# Designing a minibinder for an aromatic patch on a DUF4166 protein

How does a small helical protein cover a cluster of exposed aromatic rings while accommodating the charges beside them? That is the problem posed by this site on a DUF4166 domain-containing protein from Rubripirellula. Its loops and strands present tryptophan, phenylalanine and leucine side chains, with an arginine and a lysine close by.

The structures here come from computer models, and every effect on binding is predicted from those modelled interfaces, not measured.

The target sequence is: MSKNPFSPSLLIADEKGVCGDVRLVRSSFLFRVIDLGLPLPCRLTYSGWWFLQRVWIDDRKVWSTVSWLALARRIEFPLPADLDERRRTIRIEIDFRPGLMIRRFRVWVGEELALDQIS

The starting binder, 91 residues long, is: MSLDEKVIKLLEEVVEEHYKQEGVDKEEQRESIKIVKDVIKKASKSQKKIIKSLLKKIKKAFKDGDYAAAVELLAKLQMVLVKVVKEAKAQ

Predicted complex (target, then binder):
């Protein structure tokens, strides 16, 4: 808890996802940390700060883009093969409201909706 | 030191501290700093003064350990930078 590498903020979440193996760990401005338990445990981190949208699985950056005025609302990448032999696609769908506030943050693992956070 | 140089120095300090608090790797910090420096170069003099003022407040919030206040001000700074980009593209 005090040794969380992503430092605590006032918007610490500890919410279960749609399935029991998924948990929203952190939720703040343009920032989300999600623990995925399938097929192997891993941590997904999303950041949209500073005109860069980036996604990490654990310490490995798996997706990034430069986003000037229009933030990407749909992000897709295959899981690293060492975490999933089937290389299921992670899909992130983000709904924004004015001021770059995330209204809805959805995470799909293959065909399964893993997280559906409304904030 | 010029206004640009003062603003860029403050920006580097603030972005570094922000990412340090979020546990983001130094290489990722450099990429963000590079991008935002380019945005600041497009800002008007009045916009640069607003950005400088925000950066000073953010630095103070970090020094005071008030991370919630720092993040709120960082979000405002991000929106000011978005306005700079929007105006630069619109002419």
């Amino acid at each position: 808890m005090s040794k969380n590498p992503f430092s605590p903020s006032l918007l610490i979440a500890d919410e279960k996802g749609v399935c029991g193996d998924v948990r929203l760990v952190r939720s703040s401005f343009l920032f989300r940390v999600i623990d995925l338990g399938l097929p192997l445990p891993c941590r997904l981190t999303y950041s949209g700060w500073w005109f860069l949208q980036r996604v990490w699985i654990d310490d490995r950056k798996v997706w990034s883009t430069v986003s000037w005025l229009a933030l990407a609302r749909r992000i897709e990448f295959p899981l690293p093969a060492d975490l999933d032999e089937r290389r299921r696609t992670i899909r992130i769908e983000i709904d924004f409201r004015p001021g770059l506030m995330i209204r809805r943050f959805r995470v799909w693992v293959g065909e399964e909706l893993a997280l559906d956070q409304i904030s | 030191m010029s206004l640009d140089e003062k603003v860029i120095k403050l920006l580097e300090e603030v972005v570094e501290e922000h990412y340090k608090q979020e546990g983001v790797d130094k290489e990722e910090q450099r990429e963000s700093i590079k991008i935002v420096k380019d945005v600041i170069k497009k800002a008007s003099k009045s916009q640069k003064k607003i950005i400088k003022s925000l950066l000073k407040k953010i630095k103070k919030a970090f020094k005071d350990g008030d991370y919630a206040a720092a993040v709120e001000l960082l979000a405002k700074l991000q929106m000011v930078l978005v306005k700079v980009v929007k105006e630069a593209k619109a002419q």

Each trial edits the working design, meaning the best one so far, and is judged against it.

## Around the target's aromatic loops

What happens when Lys20Arg, Ala75Gly and Lys89Glu are made together? In the starting binder, Lys20 on helix 1 has no lasting contact with the target. On helix 4, Ala75 rests against the target's Phe29, and Lys89 against the target's Leu69.

Computed binding goes down sharply, and the edits are dropped. Arg20 stays out of contact, Gly75 only grazes the target's Phe29 and Trp49, and Glu89 hardly reaches Leu69. The binder's Gln78 also shifts its packing from the target's Trp50 to Trp49. Thinner packing and glycine's tendency to loosen a helix may both contribute, but no single edit can be blamed.

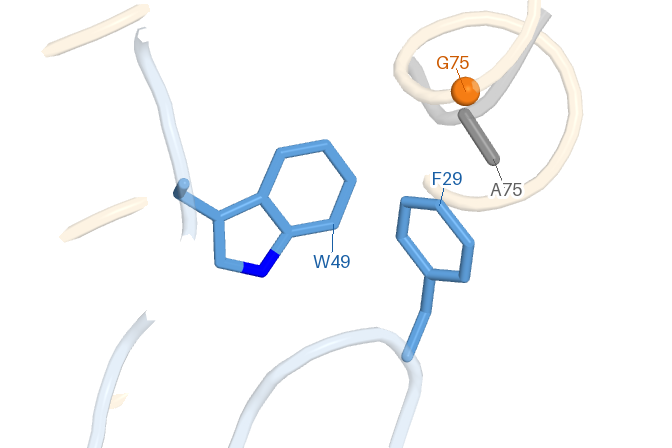
Ala75Gly beside the target's Phe29 and Trp49, with the old side chain in gray, the new one in orange and target residues in blue. Only one of the repeated predictions is pictured each time, with dashes for its possible hydrogen bonds; the text counts only contacts that most of the models share.

Does the one extra carbon of Val15Ile matter? Val15, on helix 1, is among the binder residues surrounding the target's Trp50.

The edit is predicted to boost binding, and it enters the working design. Ile15 meets the same tryptophan, so the gain probably comes from a closer fit around the ring, or from isoleucine being somewhat more comfortable in a helix than valine.

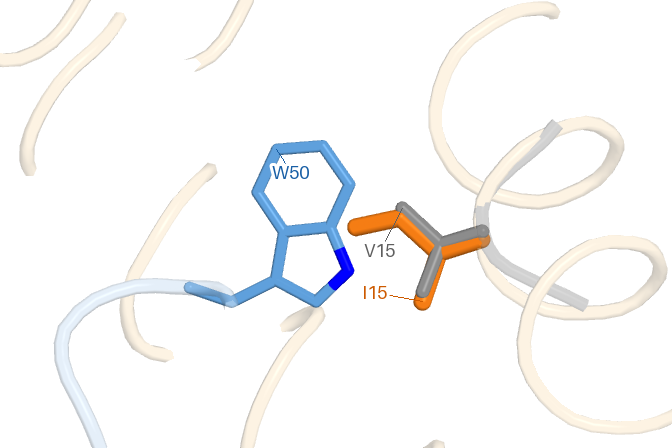
Val15Ile next to the target's Trp50.

How does the design respond to Met79Gly? From helix 4, Met79 reaches the target's Gly99 and Leu100.

The modelled interface deteriorates, so methionine stays. Gly79 holds no stable contact, and although the binder's Gln78 picks up the target's Trp49 and Leu100, this apparently does not compensate. The likely costs are lost hydrophobic contact and a more flexible helix.

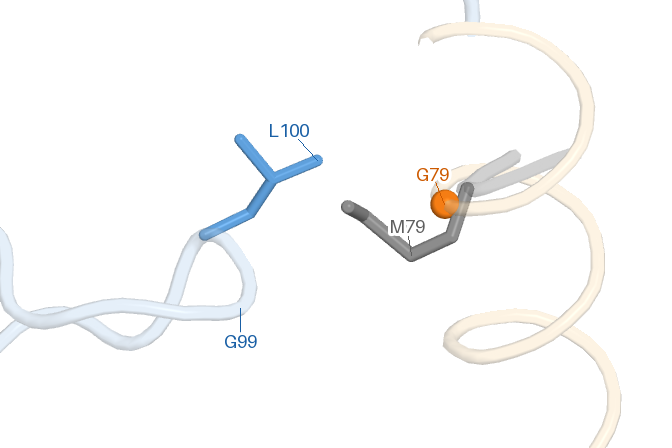
Met79Gly with the target's Gly99 and Leu100.

## Along the target's strands

What does Glu22Leu, a swap of acid for hydrocarbon, do on helix 1? In the working design, Glu22 lies against the target's Phe31 and makes a backbone hydrogen bond to the target's Arg26.

This edit is expected to enhance affinity and is carried forward. Leu22 keeps the Phe31 contact, though the hydrogen bond at this position disappears. A plausible reason is that leucine can cover an aromatic ring without the cost of drawing a carboxylate out of water.

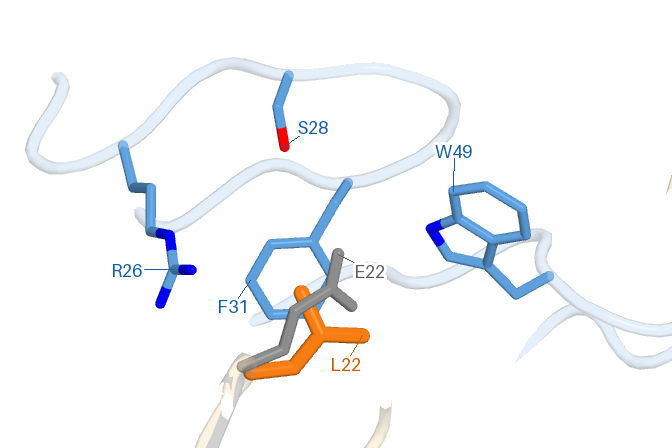
Glu22Leu among the target's Arg26, Ser28, Phe31 and Trp49.

Suppose an acid is shortened instead, as in Glu28Asp on helix 2? Glu28 forms salt bridges with the target's Arg54 and Lys61, lies against both and against Trp56, and makes a backbone hydrogen bond to Arg54.

Computed binding is essentially unchanged, and Glu28 remains. Asp28 preserves the salt bridges and the backbone bond, giving up packing against Lys61 while gaining a hydrogen bond to Trp56. Either acid seems able to serve this basic patch.

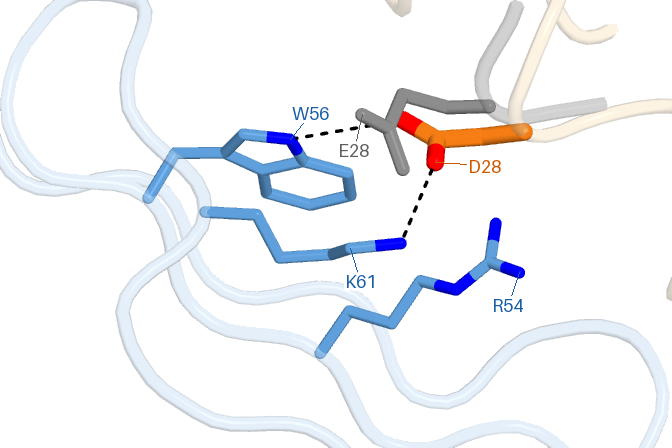
Glu28Asp facing the target's Arg54, Trp56 and Lys61.

And what of shortening a hydrophobic side chain on the same helix, with Ile35Ala? Ile35 sits among the target's Phe51, Leu52 and Trp68.

The edit is computed to be unfavorable and is left behind. Of those partners, Ala35 reaches only Trp68. The binder's Val36 now meets the target's Phe51, and its Gln78 meets the target's Trp49, but a methyl group probably leaves too much of isoleucine's space unfilled.

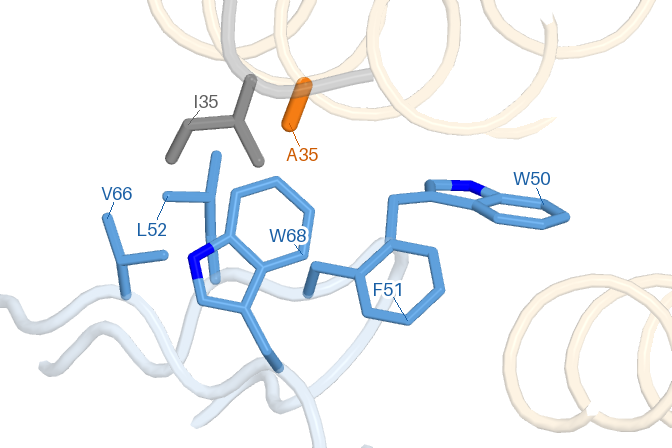
Ile35Ala amid the target's Trp50, Phe51, Leu52, Val66 and Trp68.

## At the target's Trp49 and Trp50

Where does the combination of Lys20Ile, Val71Glu and Gln78His lead? Neither Lys20 nor Val71, on helix 4, keeps up a contact with the target. Gln78, farther along helix 4, touches the target's Phe29, Trp50 and Leu100 and hydrogen-bonds to the Trp50 backbone.

The modelled interface improves, and all three edits join the working design. Ile20 stays clear of the target, while Glu71 just brushes the target's Ser28. His78 retains the hydrogen bond and settles among the target's Phe29, Leu30, Trp49 and Trp50, letting go of Leu100. A ring that can both pack and hydrogen-bond is an attractive explanation, but this trial cannot separate histidine's effect from that of its companions.

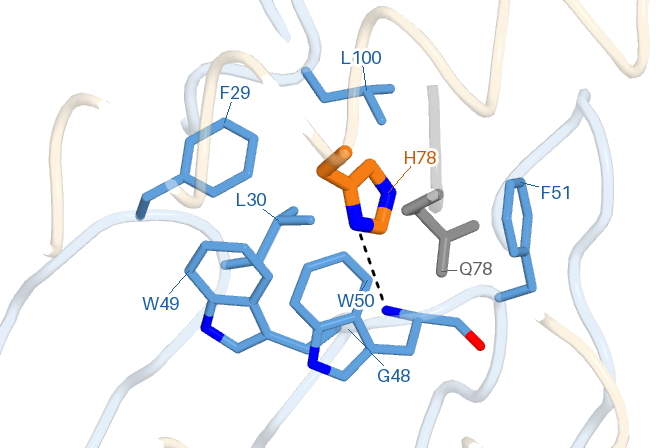
Gln78His with target residues including Phe29, Leu30, Trp49, Trp50 and Leu100.

How does a flexible chain compare with a ring in Tyr19Met? Tyr19, on helix 1, leans against the target's Trp50.

Predicted binding holds about level, so tyrosine is retained. Met19 also touches Trp50. Elsewhere, the binder's Leu22 gains contact with the target's Trp49, and its Glu28 loses contact with the target's Trp56. Nonpolar bulk, aromatic or otherwise, may be enough at position 19.

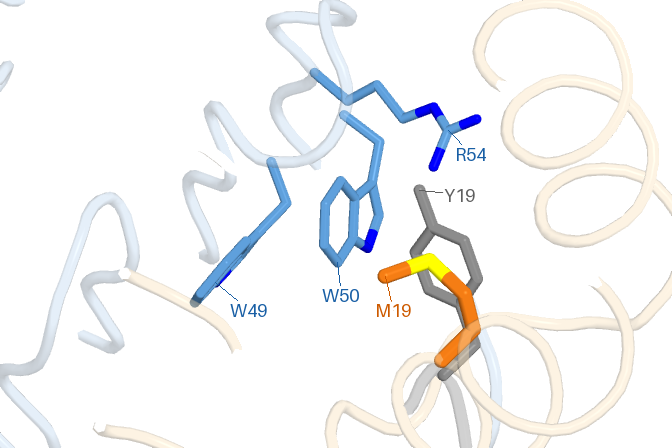
Tyr19Met near the target's Trp49, Trp50 and Arg54.

What about introducing a ring on helix 4 with Leu74Tyr? Leu74 fits against the target's Trp49 and Trp50.

The edit is predicted to diminish binding, and Leu74 stays. Tyr74 keeps both tryptophans, adds the target's Phe29 and Leu100, and hydrogen-bonds to the Trp50 backbone. Other binder residues rearrange, however: Val14, Glu71 and His78 gain contacts, but His18 loses its packing against Trp50, and Ala75 and His78 lose Phe29. The larger ring may win its contacts by displacing neighbors that already fit, which is why a side chain must be judged along with its surroundings.

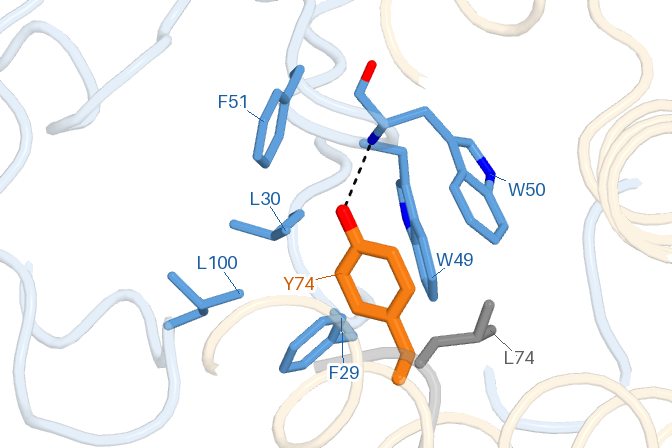
Leu74Tyr, with the old binder laid onto the new pose, beside target residues including Phe29, Trp49, Trp50 and Leu100.

## The rim and the binder's outer surface

Does reversing a charge on helix 2, with Asp38Lys, register at the interface? Asp38 has no regular partner on the target.

The edit is computed to be roughly neutral and is not adopted. Lys38 finds no partner either, so the charge is presumably too remote to matter much.

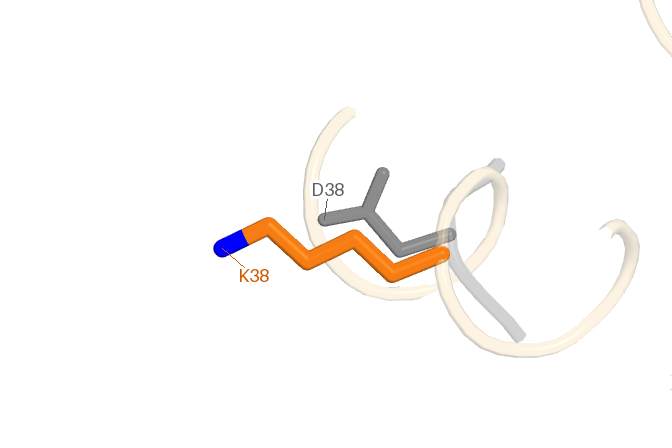
Asp38Lys, with no target residue near enough to be drawn.

What comes of enlarging a loop residue with Val24Leu? Between helices 1 and 2, Val24 touches the target's Phe31 and Trp56.

Expected affinity hardly moves, and valine keeps its place. Leu24 meets the same rings, suggesting that valine already supplies the useful coverage.

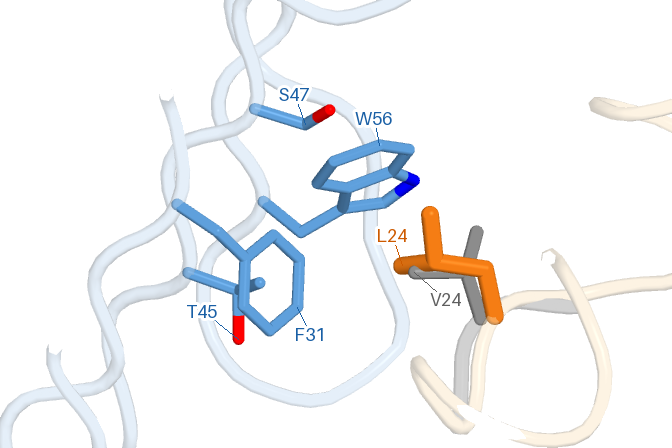
Val24Leu with the target's Phe31, Thr45, Ser47 and Trp56.

Is anything gained or lost when Lys6Gln removes a positive charge? Lys6 sits early in helix 1, without a persistent target contact.

Computed binding stays about where it is, and the working design keeps Lys6. Gln6 is likewise out of contact, which probably explains the indifference.

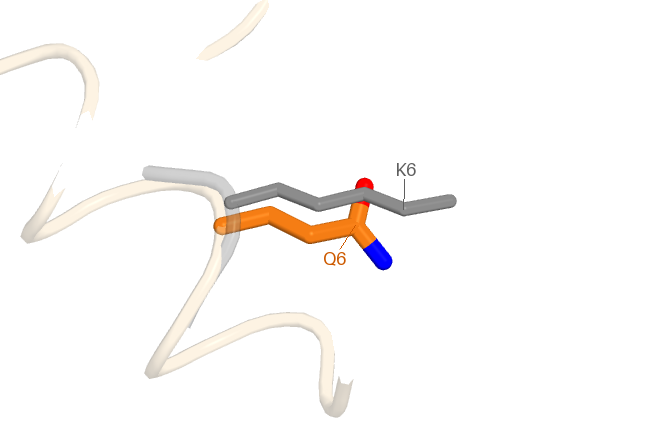
Lys6Gln, with no target residue within drawing distance.

How does Tyr67Arg fare on helix 4? Tyr67 makes only glancing contact with the target's Pro5.

The modelled interface is about as good as before, so the edit is set aside. Arg67 has no sustained contact, and the touch on Pro5 therefore appears to be worth little.

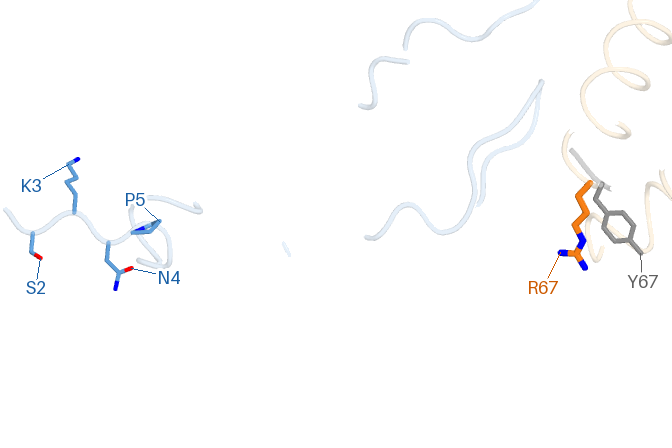
Tyr67Arg near the target's Ser2, Lys3, Asn4 and Pro5.

## From the target's Trp50 to the flanks of the site

What follows from making Ser32Asp, Leu74Ala and Leu77Ile at once? Ser32 on helix 2 and both leucines on helix 4 touch the target's Trp50, and Leu74 also meets the target's Trp49.

Together they are expected to reduce affinity greatly, and none is kept. The binder shifts on the target. Asp32 trades Trp50 for the target's Leu52 and a salt bridge with its Arg54, Ala74 contacts the target's Phe29 and Trp49, and Ile77 only skims Trp50. The binder's Leu11 and Val14 move onto Trp50 as His18 and Tyr19 lose their packing there, and Glu28 loses its backbone bond to Arg54. The new salt bridge seems unable to pay for a disrupted tryptophan pocket, though each edit's share is unknown.

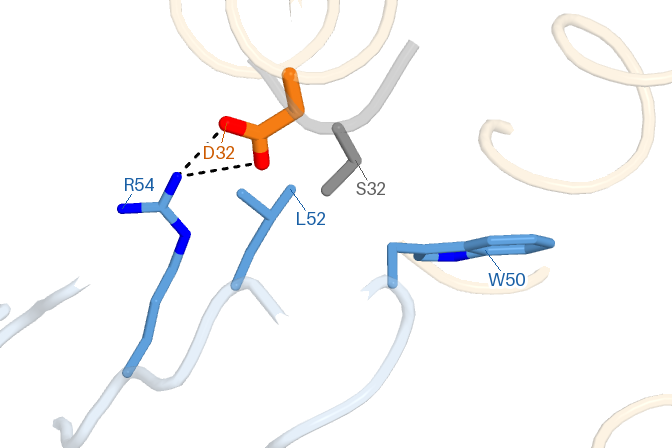
Ser32Asp with the target's Trp50, Leu52 and Arg54.

Which way do Phe62Leu, Tyr67Pro and Glu71Leu move the prediction? Phe62, on helix 3, does not engage the target, while Tyr67 and Glu71 lightly touch the target's Pro5 and Ser28, respectively.

Computed binding goes down, and the working design stands. Yet new contacts appear near the start of the target chain: Leu62 meets its Pro5 and Phe6, Pro67 its Pro5 and Leu10, and Leu71 its Phe6. These contacts do not explain the decline. Proline might disturb helix 4, or losing Phe62 might weaken the binder's fold, but both ideas are conjecture.

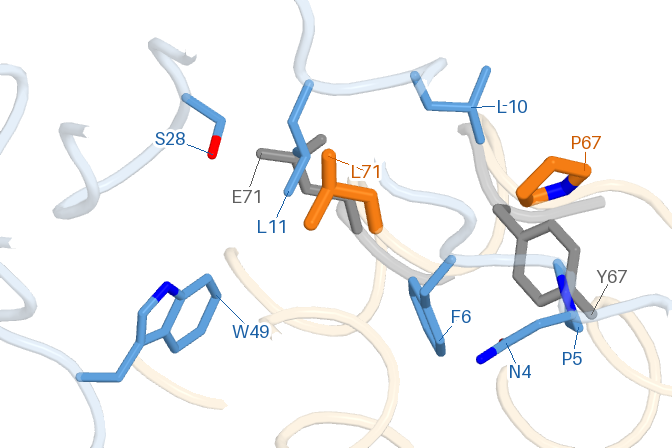
Glu71Leu and Tyr67Pro with target residues including Pro5, Phe6, Leu10 and Ser28.

What if a lysine on helix 4 becomes fully nonpolar, as in Lys86Leu? Lys86 lies alongside the target's Leu69.

There is no appreciable change in predicted binding, and lysine stays. Leu86 has the same partner, so the hydrocarbon portion of lysine may already do the job.

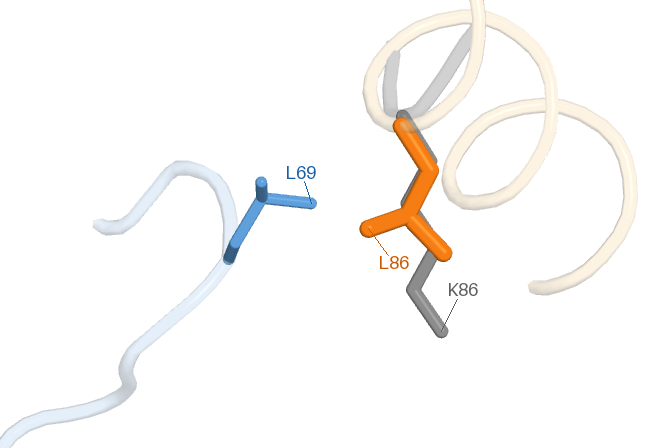
Lys86Leu beside the target's Leu69.

And how does removing an acid from helix 2 play out in Glu31Ile? In the working design, Glu31 rests against the target's Leu52.

Expected affinity is much the same, and the edit is not taken up. Ile31 still meets Leu52, while the binder's Glu28 loses its backbone hydrogen bond to the target's Arg54. Small gains and losses may cancel, or either side chain may simply be adequate.

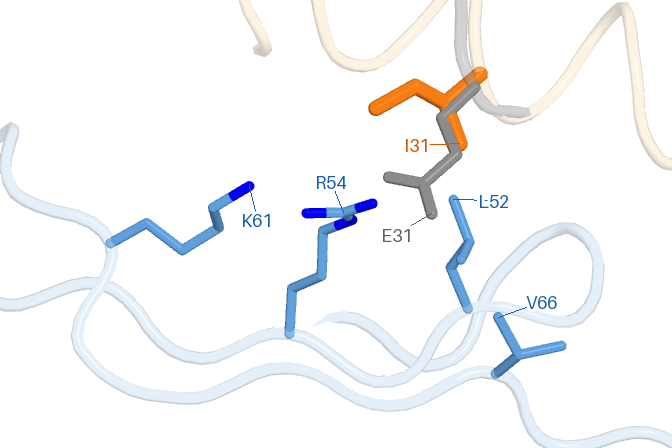
Glu31Ile among the target's Leu52, Arg54, Lys61 and Val66.

## The whole interface

The best design overall carries Val15Ile, Lys20Ile, Glu22Leu, Val71Glu and Gln78His. Its computed binding is far better than that of the starting binder, and its interface is predicted with confidence.

Its sequence is: MSLDEKVIKLLEEVIEEHYIQLGVDKEEQRESIKIVKDVIKKASKSQKKIIKSLLKKIKKAFKDGDYAAAEELLAKLHMVLVKVVKEAKAQ

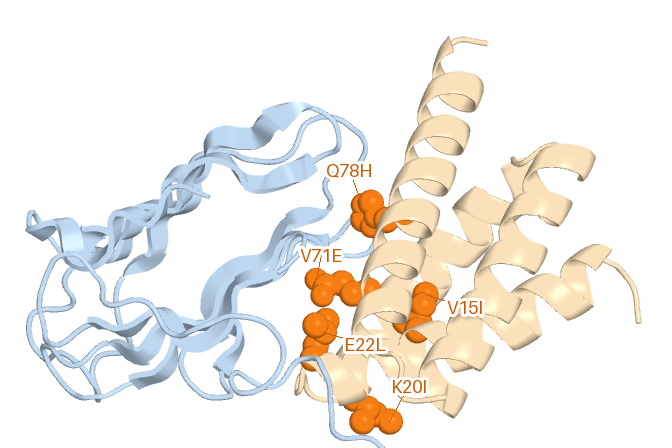
The final complex, with the target in pale blue, the binder in pale orange and the side chains that differ from the start as orange spheres.

So what does this target want from a binder? Above all, the predictions favor a snug, largely nonpolar pocket for its Trp50, lined by the binder's Ile15, His18, Tyr19, Ser32, Val36, Leu74, Leu77, His78 and Leu81. Isoleucine is preferred to valine at 15 and leucine to tyrosine at 74, while 19 accepts tyrosine or methionine. Histidine at 78 combines ring packing with a hydrogen bond to the target backbone, although its support comes only from a combined trial.

Around that pocket, the models favor substantial hydrophobic side chains: Leu22 against the target's Phe31, Ile35 among its Phe51, Leu52 and Trp68, and Met79 against its Gly99 and Leu100. Either acid at binder position 28 complements the target's Arg54 and Lys61. Binder positions 6, 24, 31, 38, 67 and 86 tolerate the single edits tried, without predicted gain.

The predictions argue against stripping packed side chains down to glycine or alanine, crowding position 74, or accepting new contacts at the expense of the existing fit around the target's Trp50.